The target is a sporulation protein from Clostridia: MREIVRDTALELELPAYVVYDMPHIELDGDRRILFERHHGILEYNDTRICIAARDTVVCIDGSGLRLCAMNATELSVAGEIESIVFEKRKSGG

The starting binder is a nanobody (VHH) of 114 residues: DVQLQESGGGLVQAGGSLRLSCAASGSISSLIIVGWWRQAPGKEREFVARIFQGGTKNLADSVKGRFTISIDSAENTLALQMNRLKPEDTAVYYCFAQNEREYWGQGTQVTVSS

Predicted structure:
Amino acid sequence: MREIVRDTALELELPAYVVYDMPHIELDGDRRILFERHHGILEYNDTRICIAARDTVVCIDGSGLRLCAMNATELSVAGEIESIVFEKRKSGG
Amino acid sequence: DVQLQESGGGLVQAGGSLRLSCAASGSISSLIIVGWWRQAPGKEREFVARIFQGGTKNLADSVKGRFTISIDSAENTLALQMNRLKPEDTAVYYCFAQNEREYWGQGTQVTVSS
């Protein structure tokens, strides 16, 4: 017995940013960042960490910055965060 | 604590190759960062290459295209393949690892002669 396929088609109409590889960032004050759907780390030291995402690069400036956890899709940074800047990825990727 | 031991250094002519290896006392795959730094006489220690947990790799611009960093899971070792070596690559090479703390090996000398 075939039930309605339209329920599945309705879920396939999710907003593009949900099905797109868009980064998700959560902040706990100015001390911790959880970064989901990263595309790796471009720069890493105790005052600056730059994280690639699909369409942007997220650069964190501060002091005492360090990775606390990382896997293929998620990472977390701890430290004293002073600024977070979103930069467009350069053409040529 | 993580203990790191480098091997594979030596004397090589310019244009040659060397492969460095670093053995760790614990599982390398559980470390957040593993990598290589180097220090030439009279200079500050400088970054060479690293692997983040999850597989992303960074290499210094001065070694891109010549050096390759990898993990051998079966041997639980970190490797640095160094090709087309230059006299400027002469340095003590240090294995580096990080979890909650930073750990360093004692270093292995690489000397590249003209």

The site spans strand and loop residues around the target's Tyr44, Leu67 and Met70. From the binder's CDR1, Ile32 rests on target Leu67 and Cys68, and Ile33 on target Tyr44 and Leu67. CDR2 contributes Arg50, Phe52, Gln53, Thr56 and Asn58, the last hydrogen-bonding to the backbone of target Ile41. In CDR3, the backbone of Asn99 bonds to target Arg66.

Numbering runs sequentially along each chain and follows no antibody scheme. All structures and outcomes here are model predictions, not experimental findings. Each candidate makes replacements in the incumbent, the best binder design so far.

## Candidate 1: positions 52 and 53

Changing phenylalanine 52 to threonine and glutamine 53 to lysine is predicted to be damaging. The phenylalanine ring lies against target Ile41, Tyr44, Leu67 and Met70, and the glutamine against Met70. The candidate cannot be placed reliably. Loss of the ring's hydrophobic cover is a plausible cause, although the lysine may contribute.

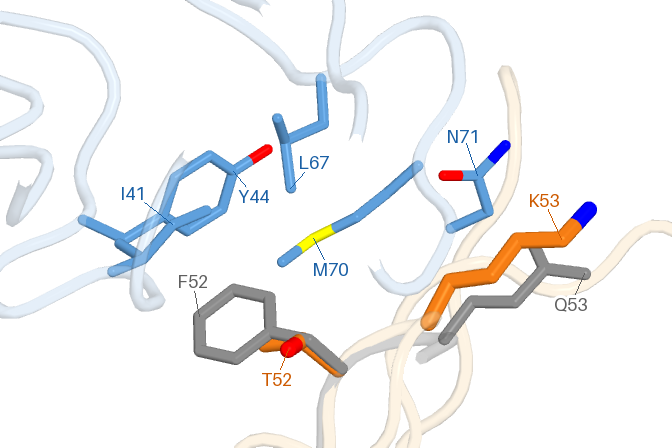
Phenylalanine 52 to threonine and glutamine 53 to lysine, overlaid on the incumbent's pose, with old side chains gray, new ones orange, and target Ile41, Tyr44, Leu67 and Met70 blue. In every panel, a dashed line is a polar contact in that particular model; the text follows the consensus of the predictions, so the two can differ.

## Candidate 2: position 54

With glycine 54 to phenylalanine, computed binding goes down. This CDR2 glycine only grazes target Asn71 and Ala72, and no dependable pose emerges with the ring added. The loop may lack room for so large a group.

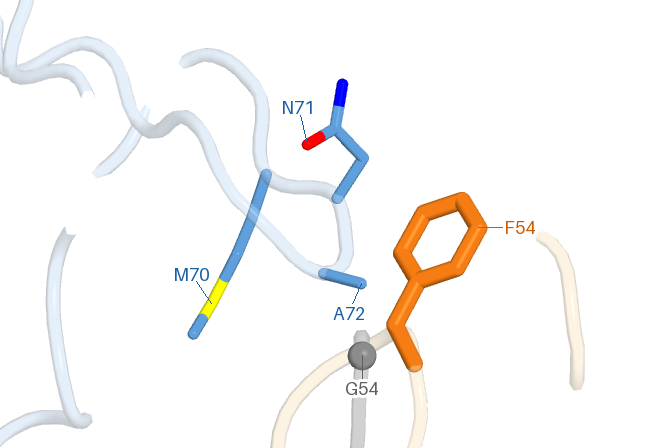
Glycine 54 to phenylalanine, beside target Met70, Asn71 and Ala72.

## Candidate 3: positions 50 and 98

Arginine 50 to leucine, together with glutamine 98 to aspartate, gives a poorer predicted binder. The arginine lies against target Tyr44, while the CDR3 glutamine brushes target Tyr44, Arg66 and Leu67. Shorter side chains may fail to reach the tyrosine, but the new arrangement is uncertain and neither replacement can be blamed alone.

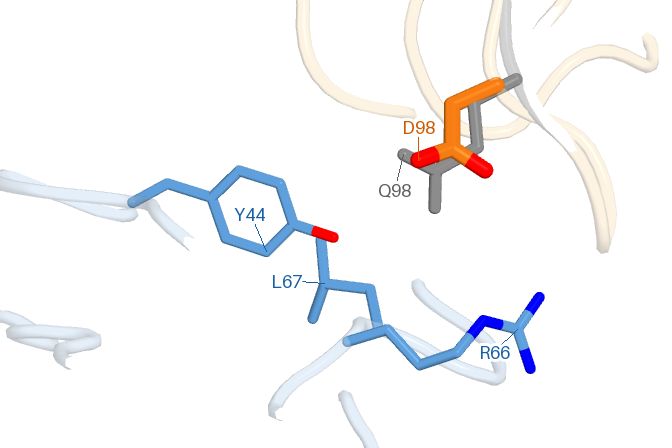
Glutamine 98 to aspartate, overlaid on the incumbent's pose near target Tyr44, Arg66 and Leu67.

## Candidate 4: positions 56 and 98

The candidate combining threonine 56 to isoleucine and glutamine 98 to phenylalanine is expected to be a weaker binder. The threonine sits against target Gly40, and the glutamine at the fringe of target Tyr44, Arg66 and Leu67. Both replacements trade polar groups for hydrophobic bulk, which may fit poorly, though no trustworthy pose is available to show it.

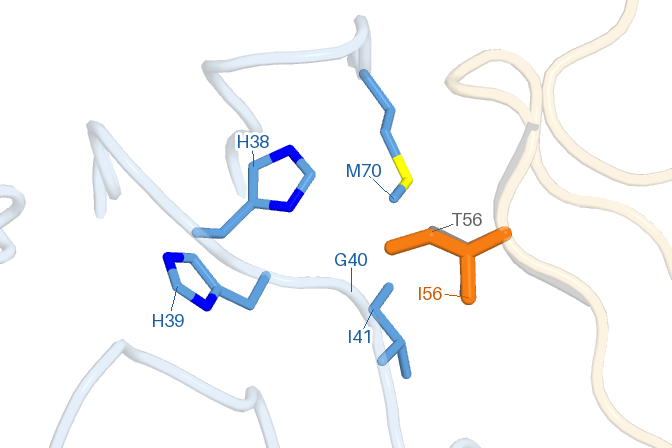
Threonine 56 to isoleucine, overlaid on the incumbent's pose near target His38, Gly40 and Ile41.

## Candidate 5: position 100

Glutamate 100 to tyrosine is predicted to be deleterious. The CDR3 glutamate makes only marginal contact with target Arg66, and the tyrosine's contacts are unresolved. Opposite charges attract without close packing, so removing the acid may cost more than that light touch suggests.

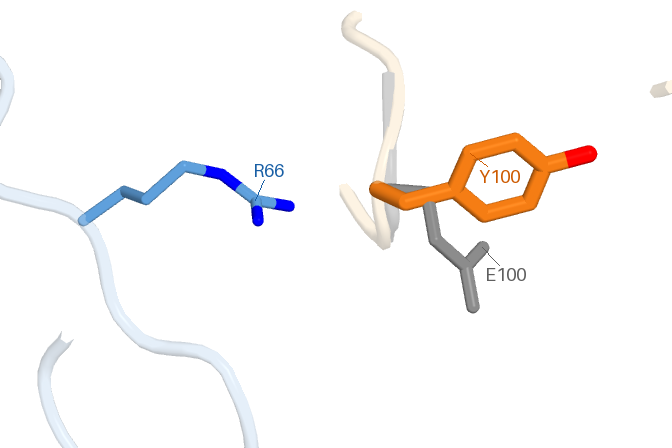
Glutamate 100 to tyrosine, overlaid on the incumbent's pose near target Arg66.

## Candidate 6: positions 33 and 52

Pairing isoleucine 33 to tyrosine with phenylalanine 52 to methionine sends computed binding down. Both original side chains press on target Tyr44 and Leu67, and the candidate finds no convincing placement. A larger ring at 33 could crowd this shared patch, or a flexible methionine could cover it less well.

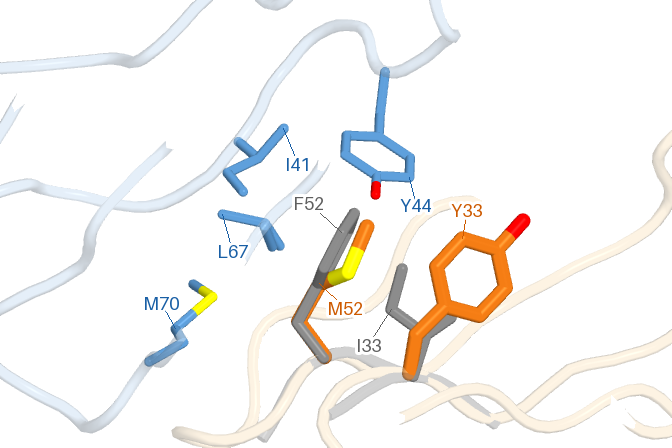
Isoleucine 33 to tyrosine and phenylalanine 52 to methionine, overlaid on the incumbent's pose against target Ile41, Tyr44, Leu67 and Met70.

## Candidate 7: position 99

Asparagine 99 to glycine makes a poorer predicted binder. The asparagine bonds to target Arg66 through its backbone, which glycine could do in principle, yet the modelled complex becomes uncertain. Added flexibility may leave CDR3 less able to hold that backbone in place.

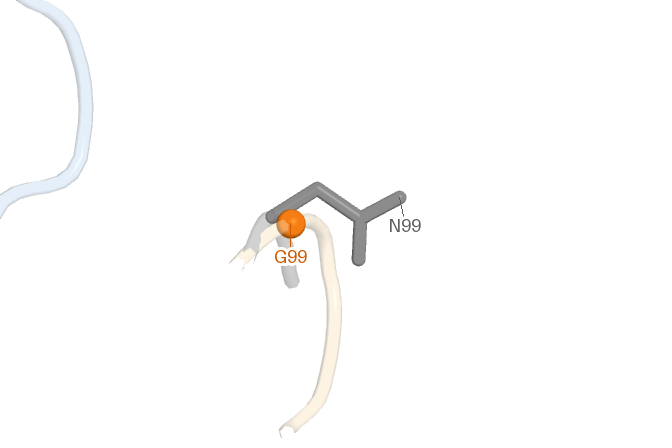
Asparagine 99 to glycine, overlaid on the incumbent's pose, with no target residue close enough to draw.

## Candidate 8: position 56

Changing threonine 56 to valine is predicted to be damaging. The threonine touches target Gly40, whereas the valine candidate has no reliable pose. The two residues are nearly the same size, so the hydroxyl may matter, although no hydrogen bond to the target explains why. That reading also fits the earlier isoleucine.

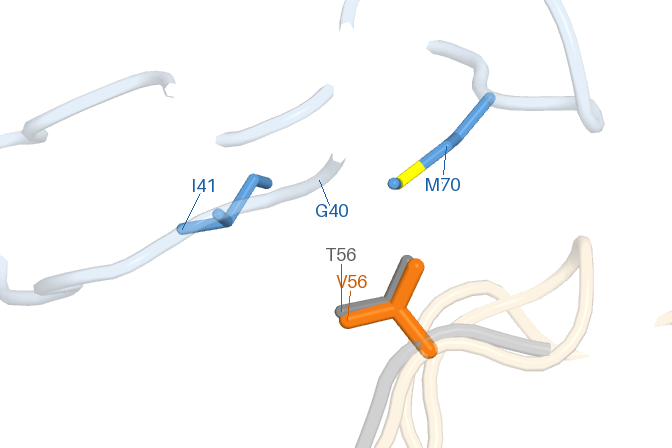
Threonine 56 to valine, overlaid on the incumbent's pose near target Gly40, Ile41 and Met70.

## Candidate 9: position 52

With phenylalanine 52 to tryptophan, the nanobody is expected to be a weaker binder. Phenylalanine fits among target Ile41, Tyr44, Leu67 and Met70, but the tryptophan version cannot be positioned with confidence. Aromatic character alone seems insufficient, perhaps because the indole is too large for this patch.

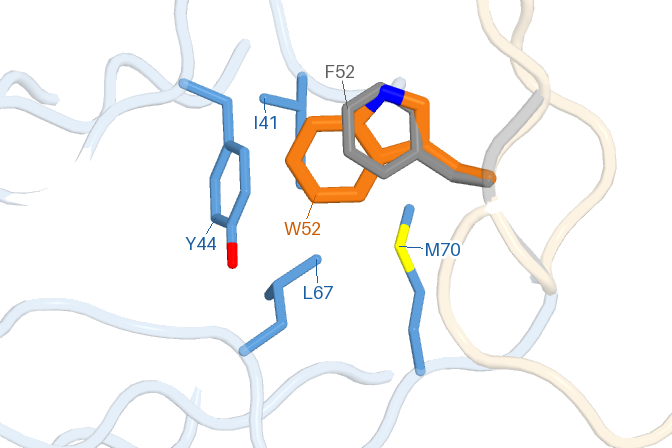
Phenylalanine 52 to tryptophan, overlaid on the incumbent's pose against target Ile41, Tyr44, Leu67 and Met70.

## Candidate 10: positions 53 and 99

Glutamine 53 to leucine and asparagine 99 to glutamine are together predicted to be deleterious, so the starting design remains the incumbent. The original residues supply packing against target Met70 and a backbone bond to target Arg66, respectively. Leucine would ordinarily suit a methionine neighbour, and with the new pose in doubt, the contacts do not explain the loss.

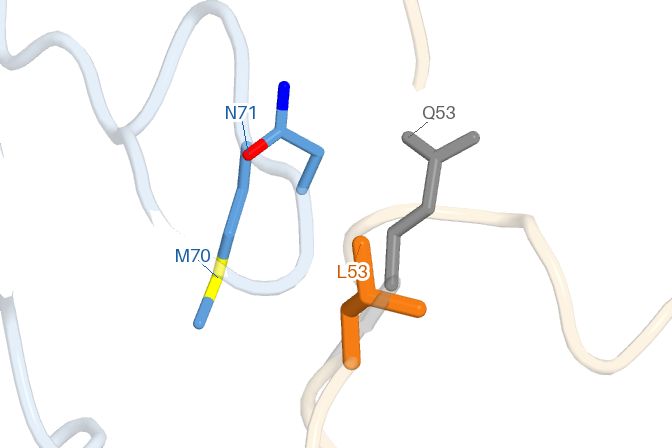
Glutamine 53 to leucine, beside target Met70 and Asn71.

## Candidate 11: positions 54 and 100

Glycine 54 to aspartate, together with glutamate 100 to aspartate, gives a better predicted binder, and both replacements carry forward. Where the glycine only skims target Asn71 and Ala72, Asp54 rests on target His38 and Met70. At binder position 100, a glancing contact with target Arg66 becomes a hydrogen bond from the binder's backbone, while the negative charge is retained. Either new contact could account for the gain.

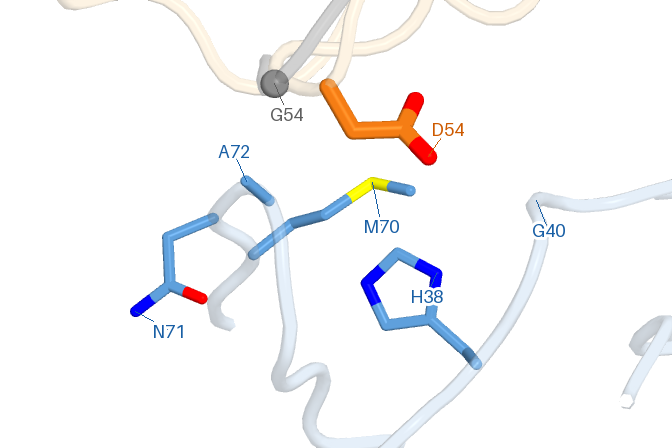
Glycine 54 to aspartate, among target His38, Met70, Asn71 and Ala72.

## Candidate 12: positions 53 and 99

With glutamine 53 to phenylalanine and asparagine 99 to aspartate, computed binding goes down. The incumbent's contacts with target Met70 and Arg66 give way to an ill-defined complex. The ring may be too bulky, or a second acid beside the binder's Asp100 may unsettle CDR3.

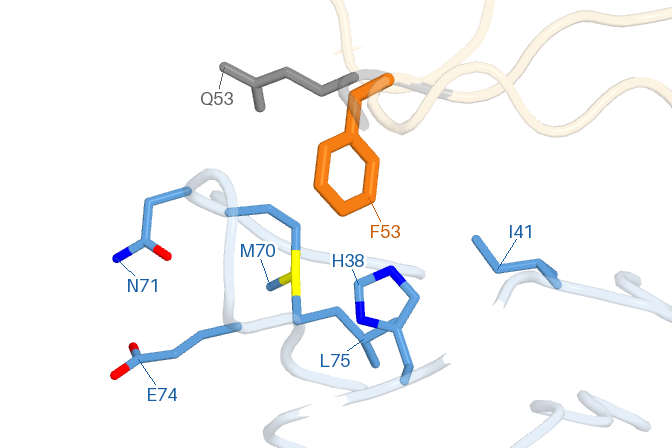
Glutamine 53 to phenylalanine, near target His38, Ile41, Met70 and Asn71.

## Candidate 13: position 53

Glutamine 53 to alanine is predicted to be advantageous and joins the incumbent. Alanine touches target Met70 just as glutamine does, so no new partner explains the gain. A methyl group may provide the useful packing without the cost of confining a long polar chain. This would fit the losses with lysine, leucine and phenylalanine here, though each comes with a second replacement.

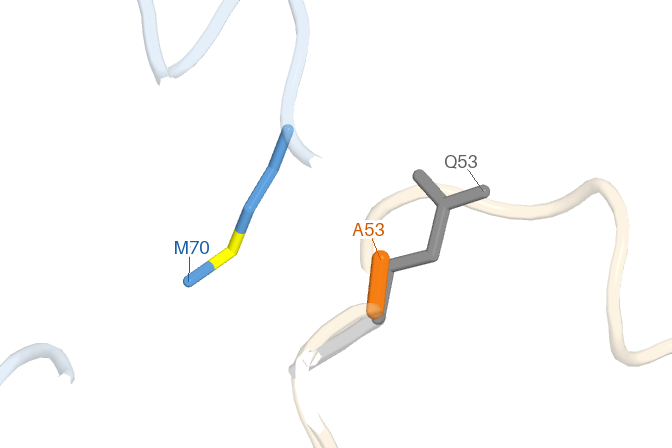
Glutamine 53 to alanine, beside target Met70.

## Candidate 14: position 32

After isoleucine 32 to leucine, the nanobody is expected to be a stronger binder and becomes the incumbent. By this stage the CDR1 isoleucine contacts target Leu67, Cys68 and Ala69. Leucine keeps those partners and also reaches target Met70. Moving the branch point outward probably lets the same hydrophobic volume lie farther along the strand.

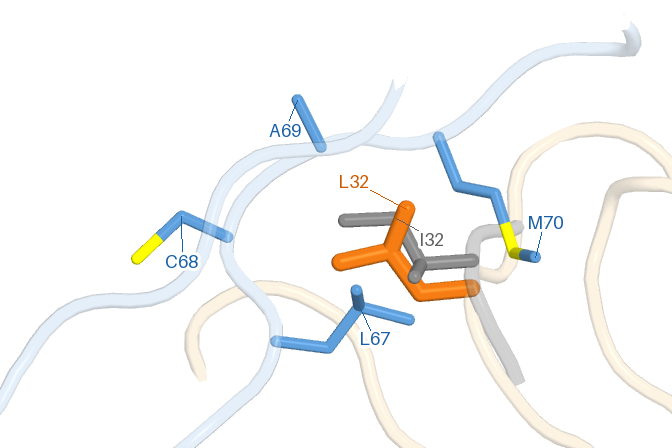
Isoleucine 32 to leucine, along target Leu67, Cys68, Ala69 and Met70.

## Candidate 15: positions 32 and 54

Changing leucine 32 to isoleucine and aspartate 54 to glycine is predicted to be severely damaging. Binder residue 32 retains target Leu67 but loses Cys68, Ala69 and Met70. Binder residue 54 gives up target His38 and Met70 for a faint touch on Asn71 and Ala72. Withdrawing both side chains from the methionine may explain the size of the drop, and neither reversion is kept.

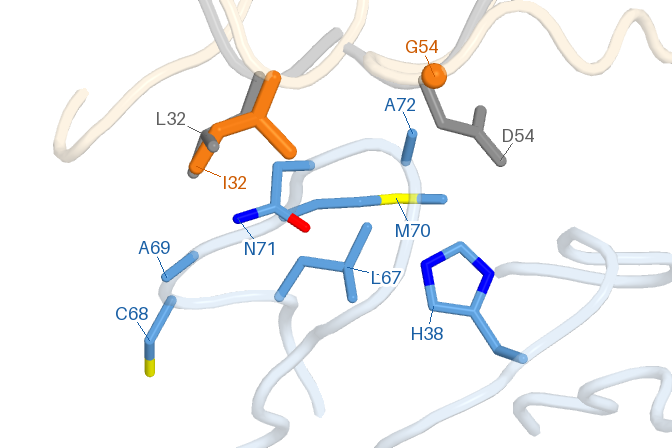
Leucine 32 to isoleucine and aspartate 54 to glycine, with target His38 and Leu67 through Ala72.

## Candidate 16: position 54

Aspartate 54 to serine yields a poorer predicted binder. Serine still meets target Met70 but loses target His38. This single replacement supports a role for Asp54 itself, whose longer reach or negative charge may suit the histidine.

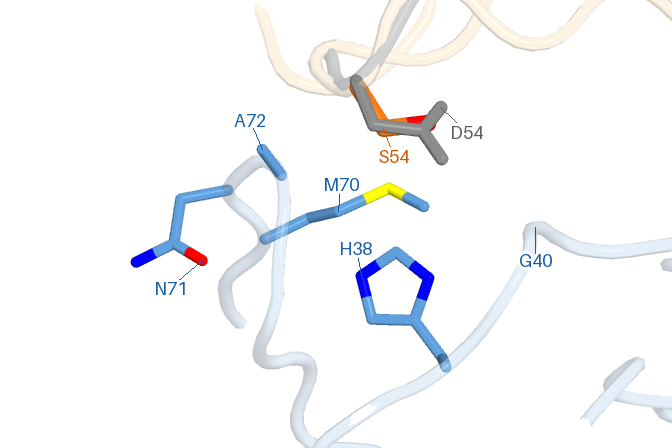
Aspartate 54 to serine, near target His38, Gly40 and Met70.

## Candidate 17: position 52

With phenylalanine 52 to alanine, computed binding goes down sharply. The ring spans target Ile41, Tyr44, Leu67 and Met70, and without it no credible pose is found. A methyl group is presumably far too small to bridge those side chains.

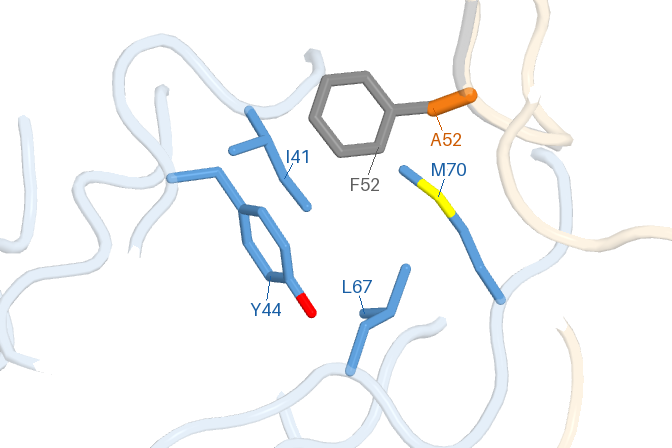
Phenylalanine 52 to alanine, overlaid on the incumbent's pose against target Ile41, Tyr44, Leu67 and Met70.

## Candidate 18: position 52

Phenylalanine 52 to threonine, this time alone, is expected to give a much weaker binder. Packing against target Ile41, Tyr44, Leu67 and Met70 again gives way to an uncertain placement. A short, partly polar side chain seems a poor match for this hydrophobic patch, and may be enough to explain the first candidate's result.

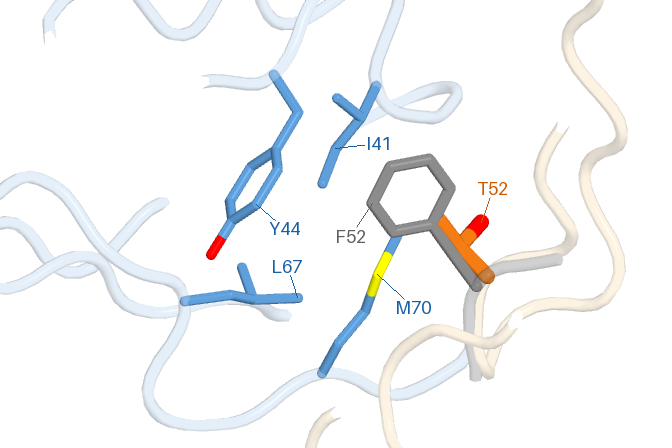
Phenylalanine 52 to threonine, with target Ile41, Tyr44, Leu67 and Met70.

## The resulting design

The best design overall is candidate 14: DVQLQESGGGLVQAGGSLRLSCAASGSISSLLIVGWWRQAPGKEREFVARIFADGTKNLADSVKGRFTISIDSAENTLALQMNRLKPEDTAVYYCFAQNDREYWGQGTQVTVSS

It carries isoleucine 32 to leucine, glutamine 53 to alanine, glycine 54 to aspartate and glutamate 100 to aspartate. It is a far better predicted binder than the starting design, although its interface is modelled with only moderate confidence.

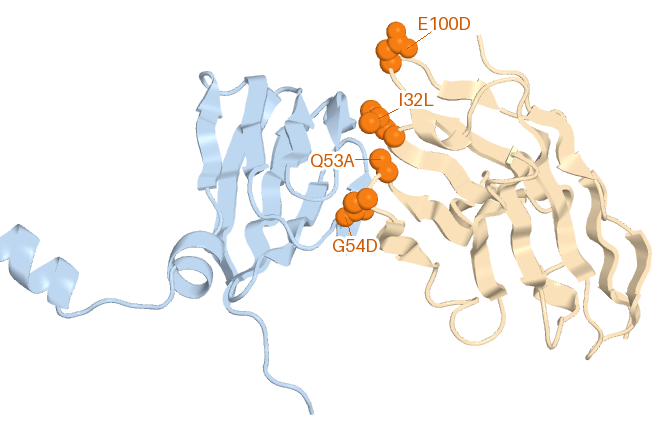
The whole final complex, with the target pale blue, the binder pale orange and the side chains that differ from the start as orange spheres.

## What this target wants from a binder

The predictions favor closely fitted hydrophobic cover over target Ile41, Tyr44, Leu67 and Met70. The binder's Phe52 is central, and alanine, threonine and tryptophan each do worse in its place. Around target Met70, the preferred binder residues are leucine at 32, a small alanine at 53, and aspartate at 54, which also reaches target His38. The binder's Ile33 adds packing on target Tyr44 and Leu67.

Polar contacts surround this core in the final model. Binder Arg50 lies against target Tyr44 and hydrogen-bonds to its backbone, binder Asn58 bonds to the backbone of target Ile41, and binder Gln98 bonds to target Tyr44 and the backbone of Leu67. The backbones of binder Asn99 and Asp100 engage target Arg66. Keeping these residues is a reasonable default, but Asn58 is never varied, and the individual contributions of Ile33, Arg50, Gln98 and Asp100 are not isolated.

On the binder, the predictions argue against resizing the ring at 52, phenylalanine or serine at 54, glycine at 99, tyrosine at 100 and, less certainly, large side chains at 53. They also favor threonine over a purely hydrophobic residue at 56, even though it is not among the final contacts. Overall, they favor modest adjustments of shape and reach around an intact Phe52 over added bulk.